# A minibinder interface with a Paludibacter DUF4974 domain-containing protein

The starting design was a 91-residue minibinder that lay along a strand of its target, a DUF4974 domain-containing protein from Paludibacter. All structures and binding outcomes described here were predicted computationally, and none was measured.

Target sequence: MNYRKWTLTFFFITTFTVAQSQNIGKTKLEWNYNGTLDNVLKAIGDDYNIHFVYDSLQLQNINVTYYAFEENTLSRLFDEWKNQWNLFSYVEKDRTVLITNKPLTHNERKERITELTKK

Starting design: SDDDDDDEEREELYKKLKKISKKQKKLAKENGLNIKELAFIVSGDIVYSFAVLIPEDNPDEENPIDMRLKLENPEEDAEKKFKKFLKKYKQ

A model of the two together, with the target as the first chain:
Amino acid sequence: MNYRKWTLTFFFITTFTVAQSQNIGKTKLEWNYNGTLDNVLKAIGDDYNIHFVYDSLQLQNINVTYYAFEENTLSRLFDEWKNQWNLFSYVEKDRTVLITNKPLTHNERKERITELTKK
Amino acid sequence: SDDDDDDEEREELYKKLKKISKKQKKLAKENGLNIKELAFIVSGDIVYSFAVLIPEDNPDEENPIDMRLKLENPEEDAEKKFKKFLKKYKQ
């Protein structure tokens, strides 16, 4: 009933001074997700201010529904994507997470991010 | 067209998995374990159940117990496979 009111009364006195380095992998997922993995990554990124970088064509054919019933972290979801679909998640600077379909060296990660974000 | 049927199917599955999750929490507790993380990923007809469990008498996170179960028929498989998993930690 009151979702719209909490969004309107937010925000005013947020502290700008606590620029905490967030461990993206410790992000607590509070929502369920459904769709292609491409769309799920967009939803998670929008919900938690995470910039996912990936080849969207590689993820459009993976359909997933995720249900959480106890506190869960994003890193556990990364582990399951690795287990189920051989997807590798690399946490980089500026709240960026690179998703790849093969393991990459440090230099290859930087090159891949530049390649995928050049657009 | 098929979107309404998909929503109903997902809601029905959610309700089933919610019941299964409550049973998993209860069974873990009966065996001296607390569930720290519990989720399901659905891909096609297969449900993957995964969890992180911590012993009640040693709540240090140094020794988490990772669980991953493949559930081809969640209602028939979940309790039996979870009980079998728990037997490994009974000693």

Binder strand 1 paired through the backbones of L38, F40 and V42 with the target strand from T65 to E70. On one side, binder helix 1 covered target Y67 and F69. On the other, binder strands 2 and 3 faced the target helix bearing R76, E80 and Q84. Each round edited the current lead, initially this design, and was judged against it. Edits always refer to binder positions.

## The paired strands and their flanks

Round 1 introduced L13→I/L17→D/I41→E. Binder L13 had grazed target Y67, L17 had rested on target Y67 and F69, and I41 on target Y66, L77 and E80. The variant looked like a far worse binder than the current lead in the prediction, and could not be placed reliably. Putting carboxylates into largely hydrophobic sites was probably costly, although the edits' effects could not be separated.

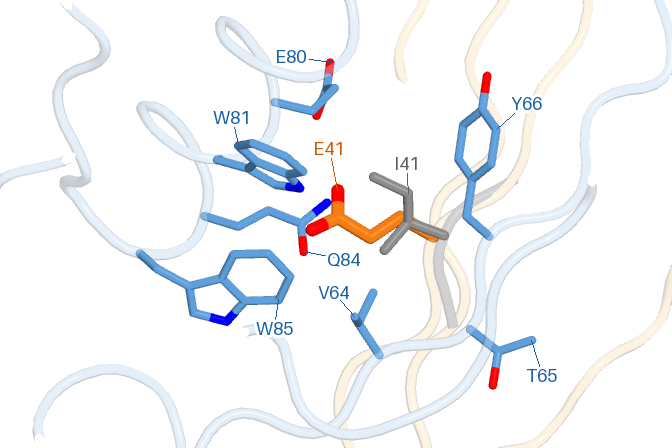
I41→E overlaid on the earlier pose near target V64, Y66, E80 and W85, with the old side chain gray, the new one orange and target residues blue. Dashes in these pictures mark polar contacts in a single prediction; some don't hold up in repeat predictions, and the text doesn't count them.

Round 2 tested D66→S on strand 3, where the aspartate had formed a salt bridge with target R76. The modelled interface was plausibly less stable. Serine only brushed R76, suggesting that a charge pair had been lost with nothing in this design to replace it.

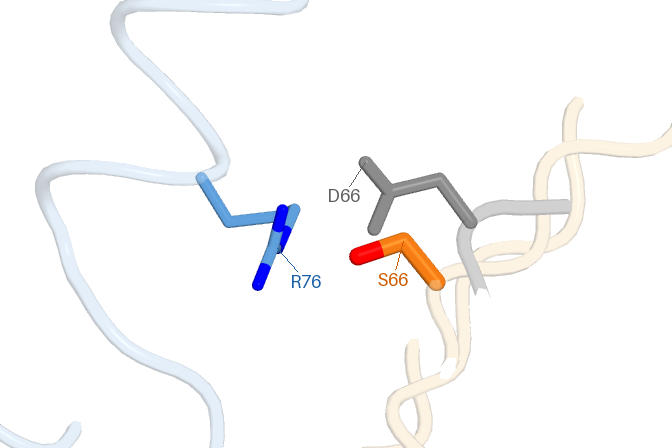
D66→S beside target R76.

Round 3 made L38→Y in strand 1. The leucine had packed against target E70, while its backbone bonded to target F69, E70 and N72. The variant was predicted to bind far more loosely. No dependable pose emerged, but a bulky ring may fit poorly where the backbones must approach closely.

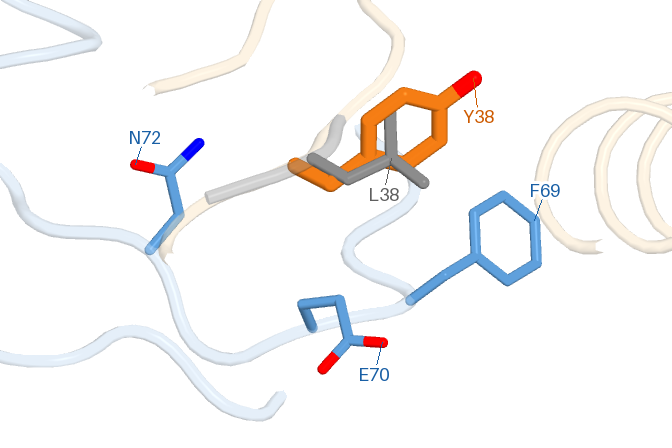
L38→Y with target F69, E70 and N72.

Round 4 placed K25→P in helix 1. The lysine had lain against target E70, forming a salt bridge with it and a hydrogen bond to the backbone of target F69. Predicted affinity fell sharply, and the binder's position became uncertain. Proline could supply neither bond and may also have distorted the helix.

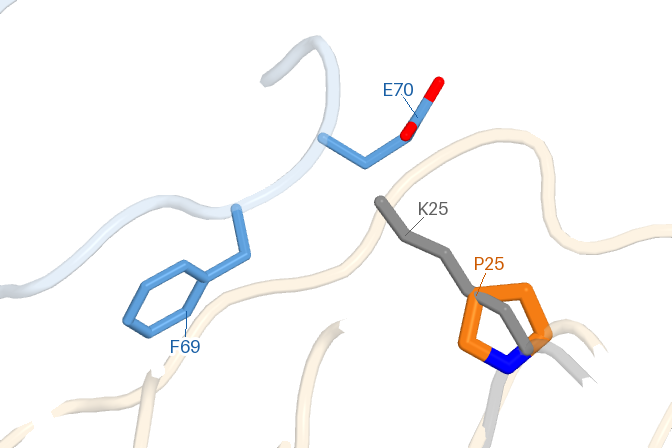
K25→P overlaid on the earlier pose beside target F69 and E70.

Round 5 reversed a charge on strand 3 with R68→E, replacing the salt-bridge partner of target E80. Computed affinity declined from that of the current lead. The complex was not modelled with confidence, but repulsion between the new glutamate and target E80 was a likely cause.

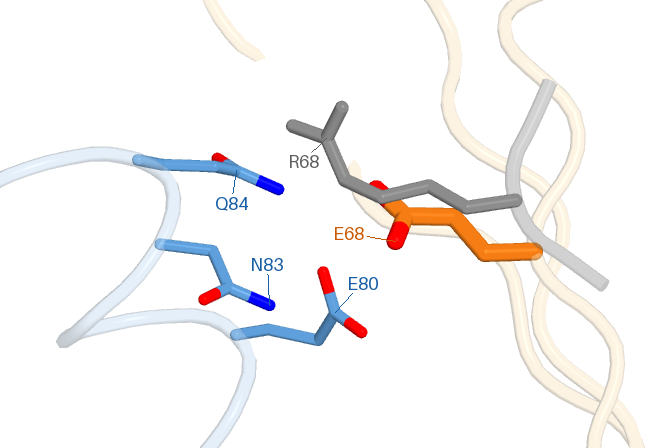
R68→E near target E80, N83 and Q84.

Round 6 returned with K25→A to the lysine that engaged target F69 and E70. The edit was predicted to impair binding severely and left no reliable pose. Because alanine suits helices, this pointed to loss of the lysine's interactions as a problem shared with the proline variant.

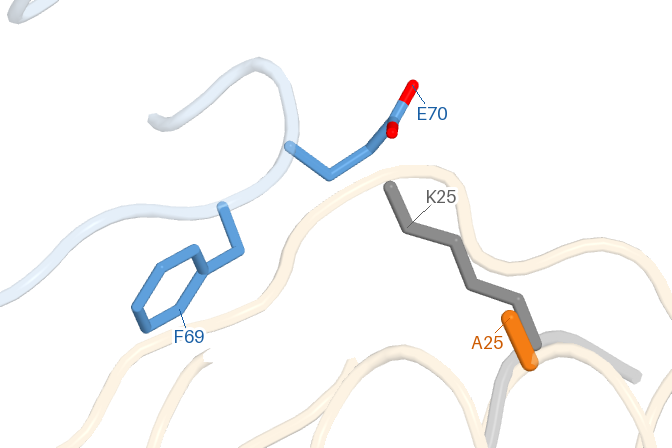
K25→A overlaid on the earlier pose beside target F69 and E70.

Round 7 applied L38→H to the strand residue adjoining target F69, E70 and N72. In the model, the variant looked like a worse binder than the current lead. Histidine kept the strand pairing and the packing against E70 but lost the backbone bond to N72. Together with the tyrosine result, this suggested that the site accommodated an aliphatic side chain better than a polar ring.

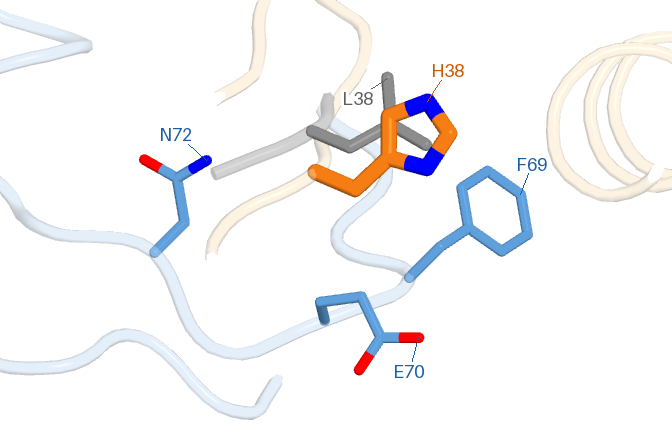
L38→H with target F69, E70 and N72.

Round 8 made the single edit L17→N at the helix 1 leucine that rested on target Y67 and F69. The predicted interface was much less stable, with no well-defined binding arrangement. A polar amide probably covered those rings poorly, consistent with the outcome of the variant containing aspartate here.

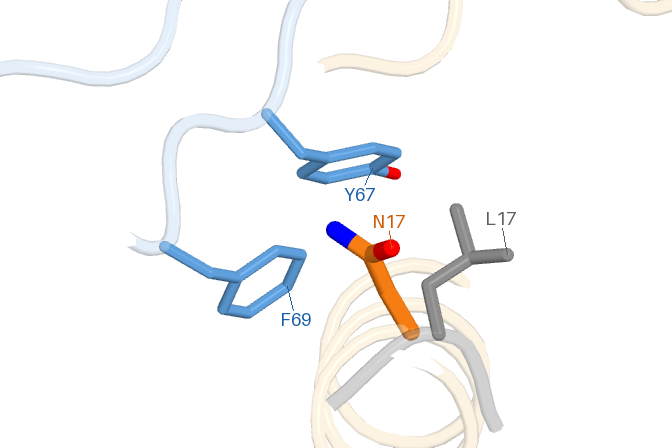
L17→N overlaid on the earlier pose against target Y67 and F69.

## Positions outside the contact surface

Round 9 introduced N63→F on binder strand 3, where the asparagine had no persistent contact with the target. The variant was predicted to bind more tightly and became the current lead. Phenylalanine made no lasting contact either, but the interface shifted. Binder E37 gained a hydrogen bond to target N72, binder L38 met target F69, and binder I41 moved from target Y66 to V64. Binder R68 lost its salt bridge with target E80. The benefit appeared indirect, and the contacts did not establish its cause.

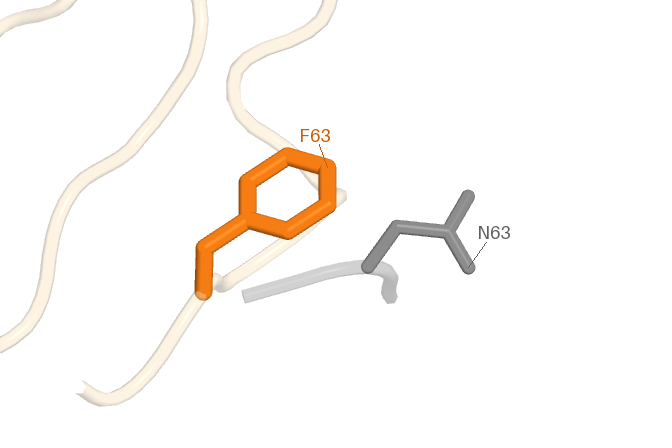
N63→F with the old binder overlaid on the new pose and no target residue close enough to draw.

Round 10 tested K84→E in helix 2, another position without sustained target contact. Predicted affinity held about steady, and the edit was not kept. The glutamate also stayed clear of the target, which probably explained why the charge reversal mattered little.

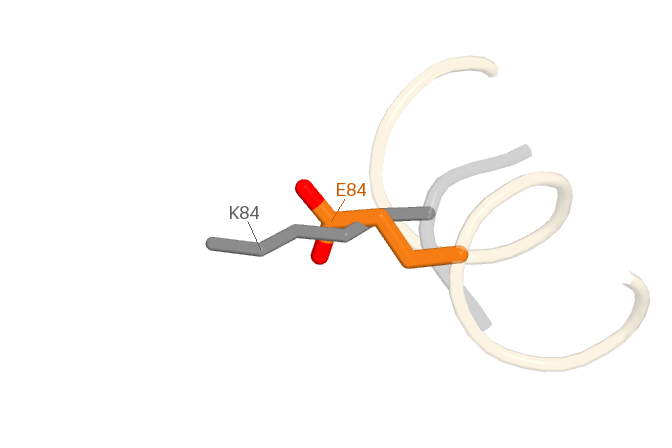
K84→E, with no target residue close enough to draw.

## The target loop and aromatic patch

Round 11 combined R10→K/I35→T/Y48→F. Binder R10 had touched target N34 and made a backbone hydrogen bond with target Y67, I35 had skimmed target E70, and Y48 had leaned on target Q84 and W85. Computed affinity showed a steep decline from the current lead. K10 retained N34 but not the Y67 bond, T35 hydrogen-bonded to E70, and F48 retained Q84 but not W85. Binder K36 and E37 gained backbone bonds, while E37 lost other contacts along the target's E71–T73 loop. Any of these losses could have contributed.

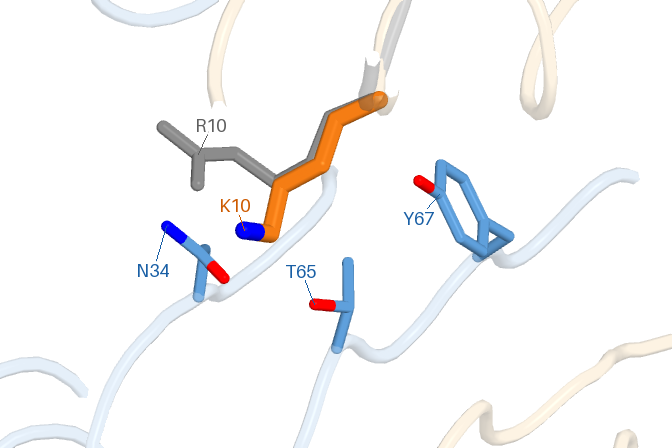
R10→K near target N34, T65 and Y67, with the old binder overlaid on the new pose.

Round 12 made E37→L. The glutamate had nestled against target E71, N72, T73 and R76, hydrogen-bonding to N72 and T73. The edit impaired predicted binding. Leucine made only a backbone bond with target E70, and neighboring binder residues both gained and lost packing contacts. The loop seemed to need hydrogen-bond acceptors that a leucine side chain lacks.

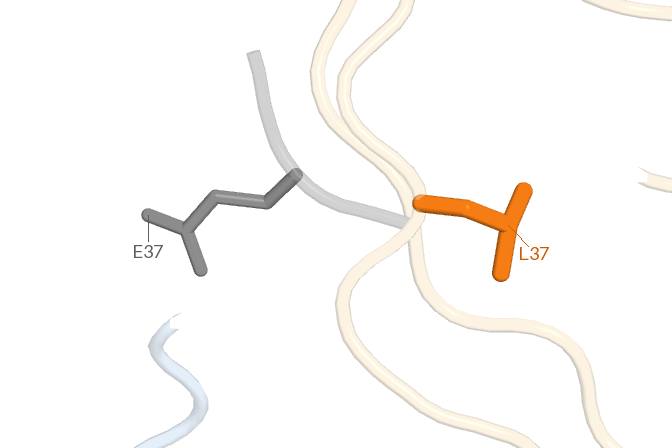
E37→L with the old binder overlaid on the new pose and no target residue close enough to draw.

Round 13 introduced Y14→I/F50→Y/D66→H. Binder Y14 had covered target Y67 and F69, F50 had pressed against target R76 and E80, and D66 had sat near the like charge of target E80. The variant looked like a far worse binder in the prediction and had no trustworthy pose. Reduced coverage of the aromatic patch or crowding against the target helix were possible causes, but no edit could be singled out.

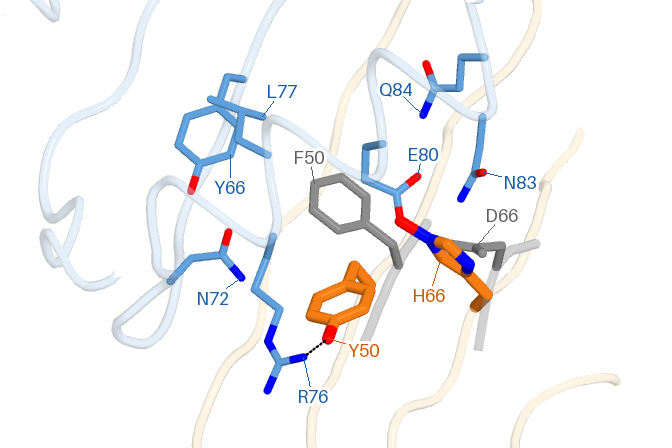
F50→Y/D66→H near target Y66, R76, L77, E80 and Q84.

## The binder sheet and the target helix

Round 14 combined L13→E/L38→I/P64→K. Binder L13 had contacted target Y67, L38 had paired with and packed against target F69 and E70, and P64 had lacked a steady partner. The modelled interface was plausibly more stable, and all three edits passed into the current lead. E13 added a hydrogen bond to Y67 while still lying against it, and I38 preserved the leucine's contacts. K64 lay along target R76 and formed a salt bridge with target D79, while binder F50 reached target L77. The new polar interactions may have helped, though no edit was tested alone.

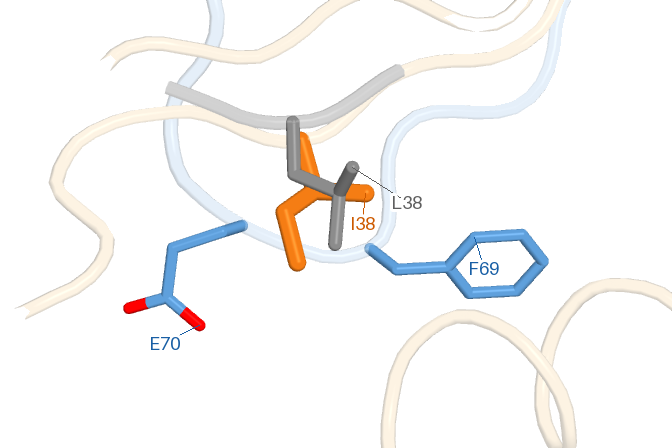
L38→I beside target F69 and E70.

Round 15 tested A39→G, removing a strand 1 methyl group that had sat against target Y66 and N72. The variant was expected to bind more loosely. Glycine made only glancing contact with target Y67 and N72. Binder E37 also lost its packing on target E71, as did binder V52 and K64 on target R76. A small cavity and a more flexible strand could have loosened the surrounding interface.

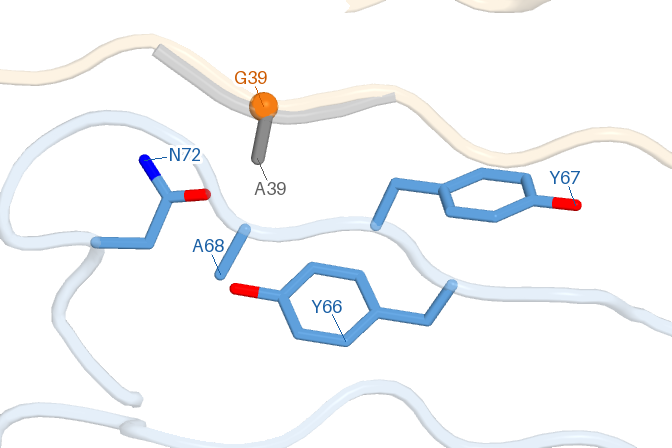
A39→G among target Y66, Y67, A68 and N72.

Round 16 applied I41→L/F50→L/R68→W. Binder I41 had fitted against target V64, L77 and W85, and F50 against target R76, L77 and E80, while R68 had hydrogen-bonded to target Q84. Predicted affinity dropped greatly, and the binder could not be confidently positioned. All the replacements were hydrophobic, so poorer shape matching or loss of the polar contact may have been responsible.

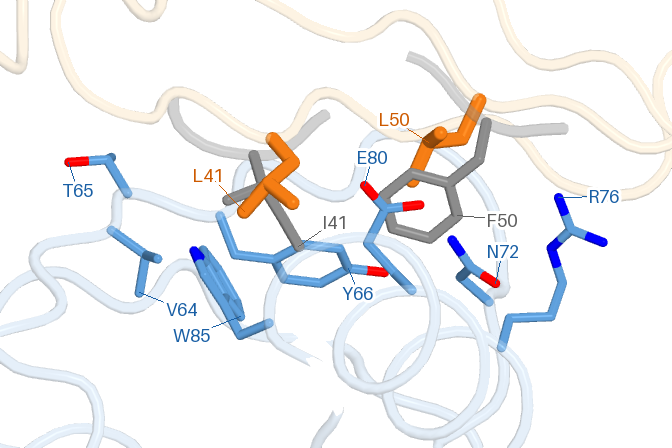
I41→L/F50→L facing target V64, Y66, R76, E80 and W85.

Round 17 tested D66→S again, now in a design where the aspartate formed a salt bridge with target R76 but also lay close to target E80. Computed affinity improved over the current lead, and the edit was kept. Serine hydrogen-bonded to target E80 and Q84, and binder Y48 gained a hydrogen bond to target W85.

The same edit had weakened predicted binding in round 2, when serine found no such partners. Here it probably relieved repulsion from E80, and the contact between binder K64 and target R76 may have made the salt bridge easier to give up.

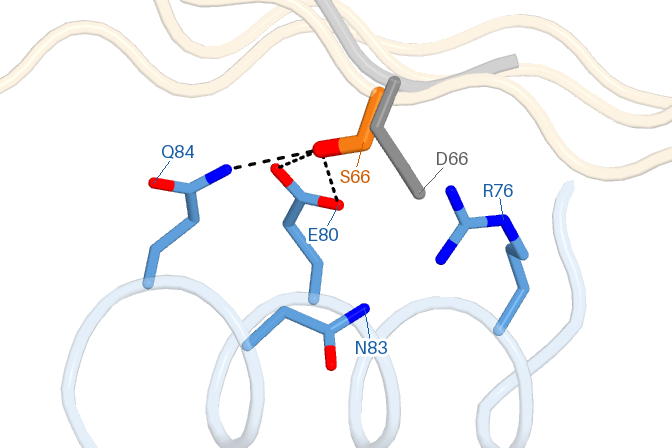
D66→S with target R76, E80, N83 and Q84.

## The whole interface

The best design came from round 17 and carried L13→E/L38→I/N63→F/P64→K/D66→S. It was predicted to bind far better than the starting design, and its interface was modelled with confidence.

Final design: SDDDDDDEEREEEYKKLKKISKKQKKLAKENGLNIKEIAFIVSGDIVYSFAVLIPEDNPDEEFKISMRLKLENPEEDAEKKFKKFLKKYKQ

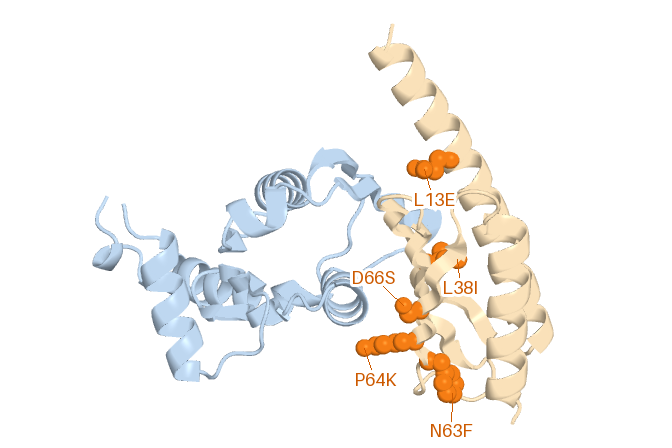
The final complex, with the target pale blue, the binder pale orange and side chains that differ from the start as orange spheres.

The predictions favored a binder strand paired with target T65–E70 through positions 38, 40 and 42. Along it, they preferred glutamate at 37 for hydrogen bonds to the target loop, isoleucine or leucine over a polar ring at 38, and alanine over glycine at 39. On helix 1, they favored hydrophobic cover for target Y67 and F69, supplied by L17 alongside Y14, and a lysine at 25 to pair with target E70.

Facing the target helix, the best design retained the hydrophobic side chains of binder I41, Y48 and F50. These were varied only in combinations, as were binder E13 and K64, which added polar contacts with target Y67 and D79. Phenylalanine at binder 63 was favored despite making no steady contact. The predictions argued against polar residues at binder 17 and against negative charge at binder 68, near target E80. At binder 66, between target R76 and E80, they favored a small neutral hydrogen-bonding residue, but only after other parts of the binder had changed.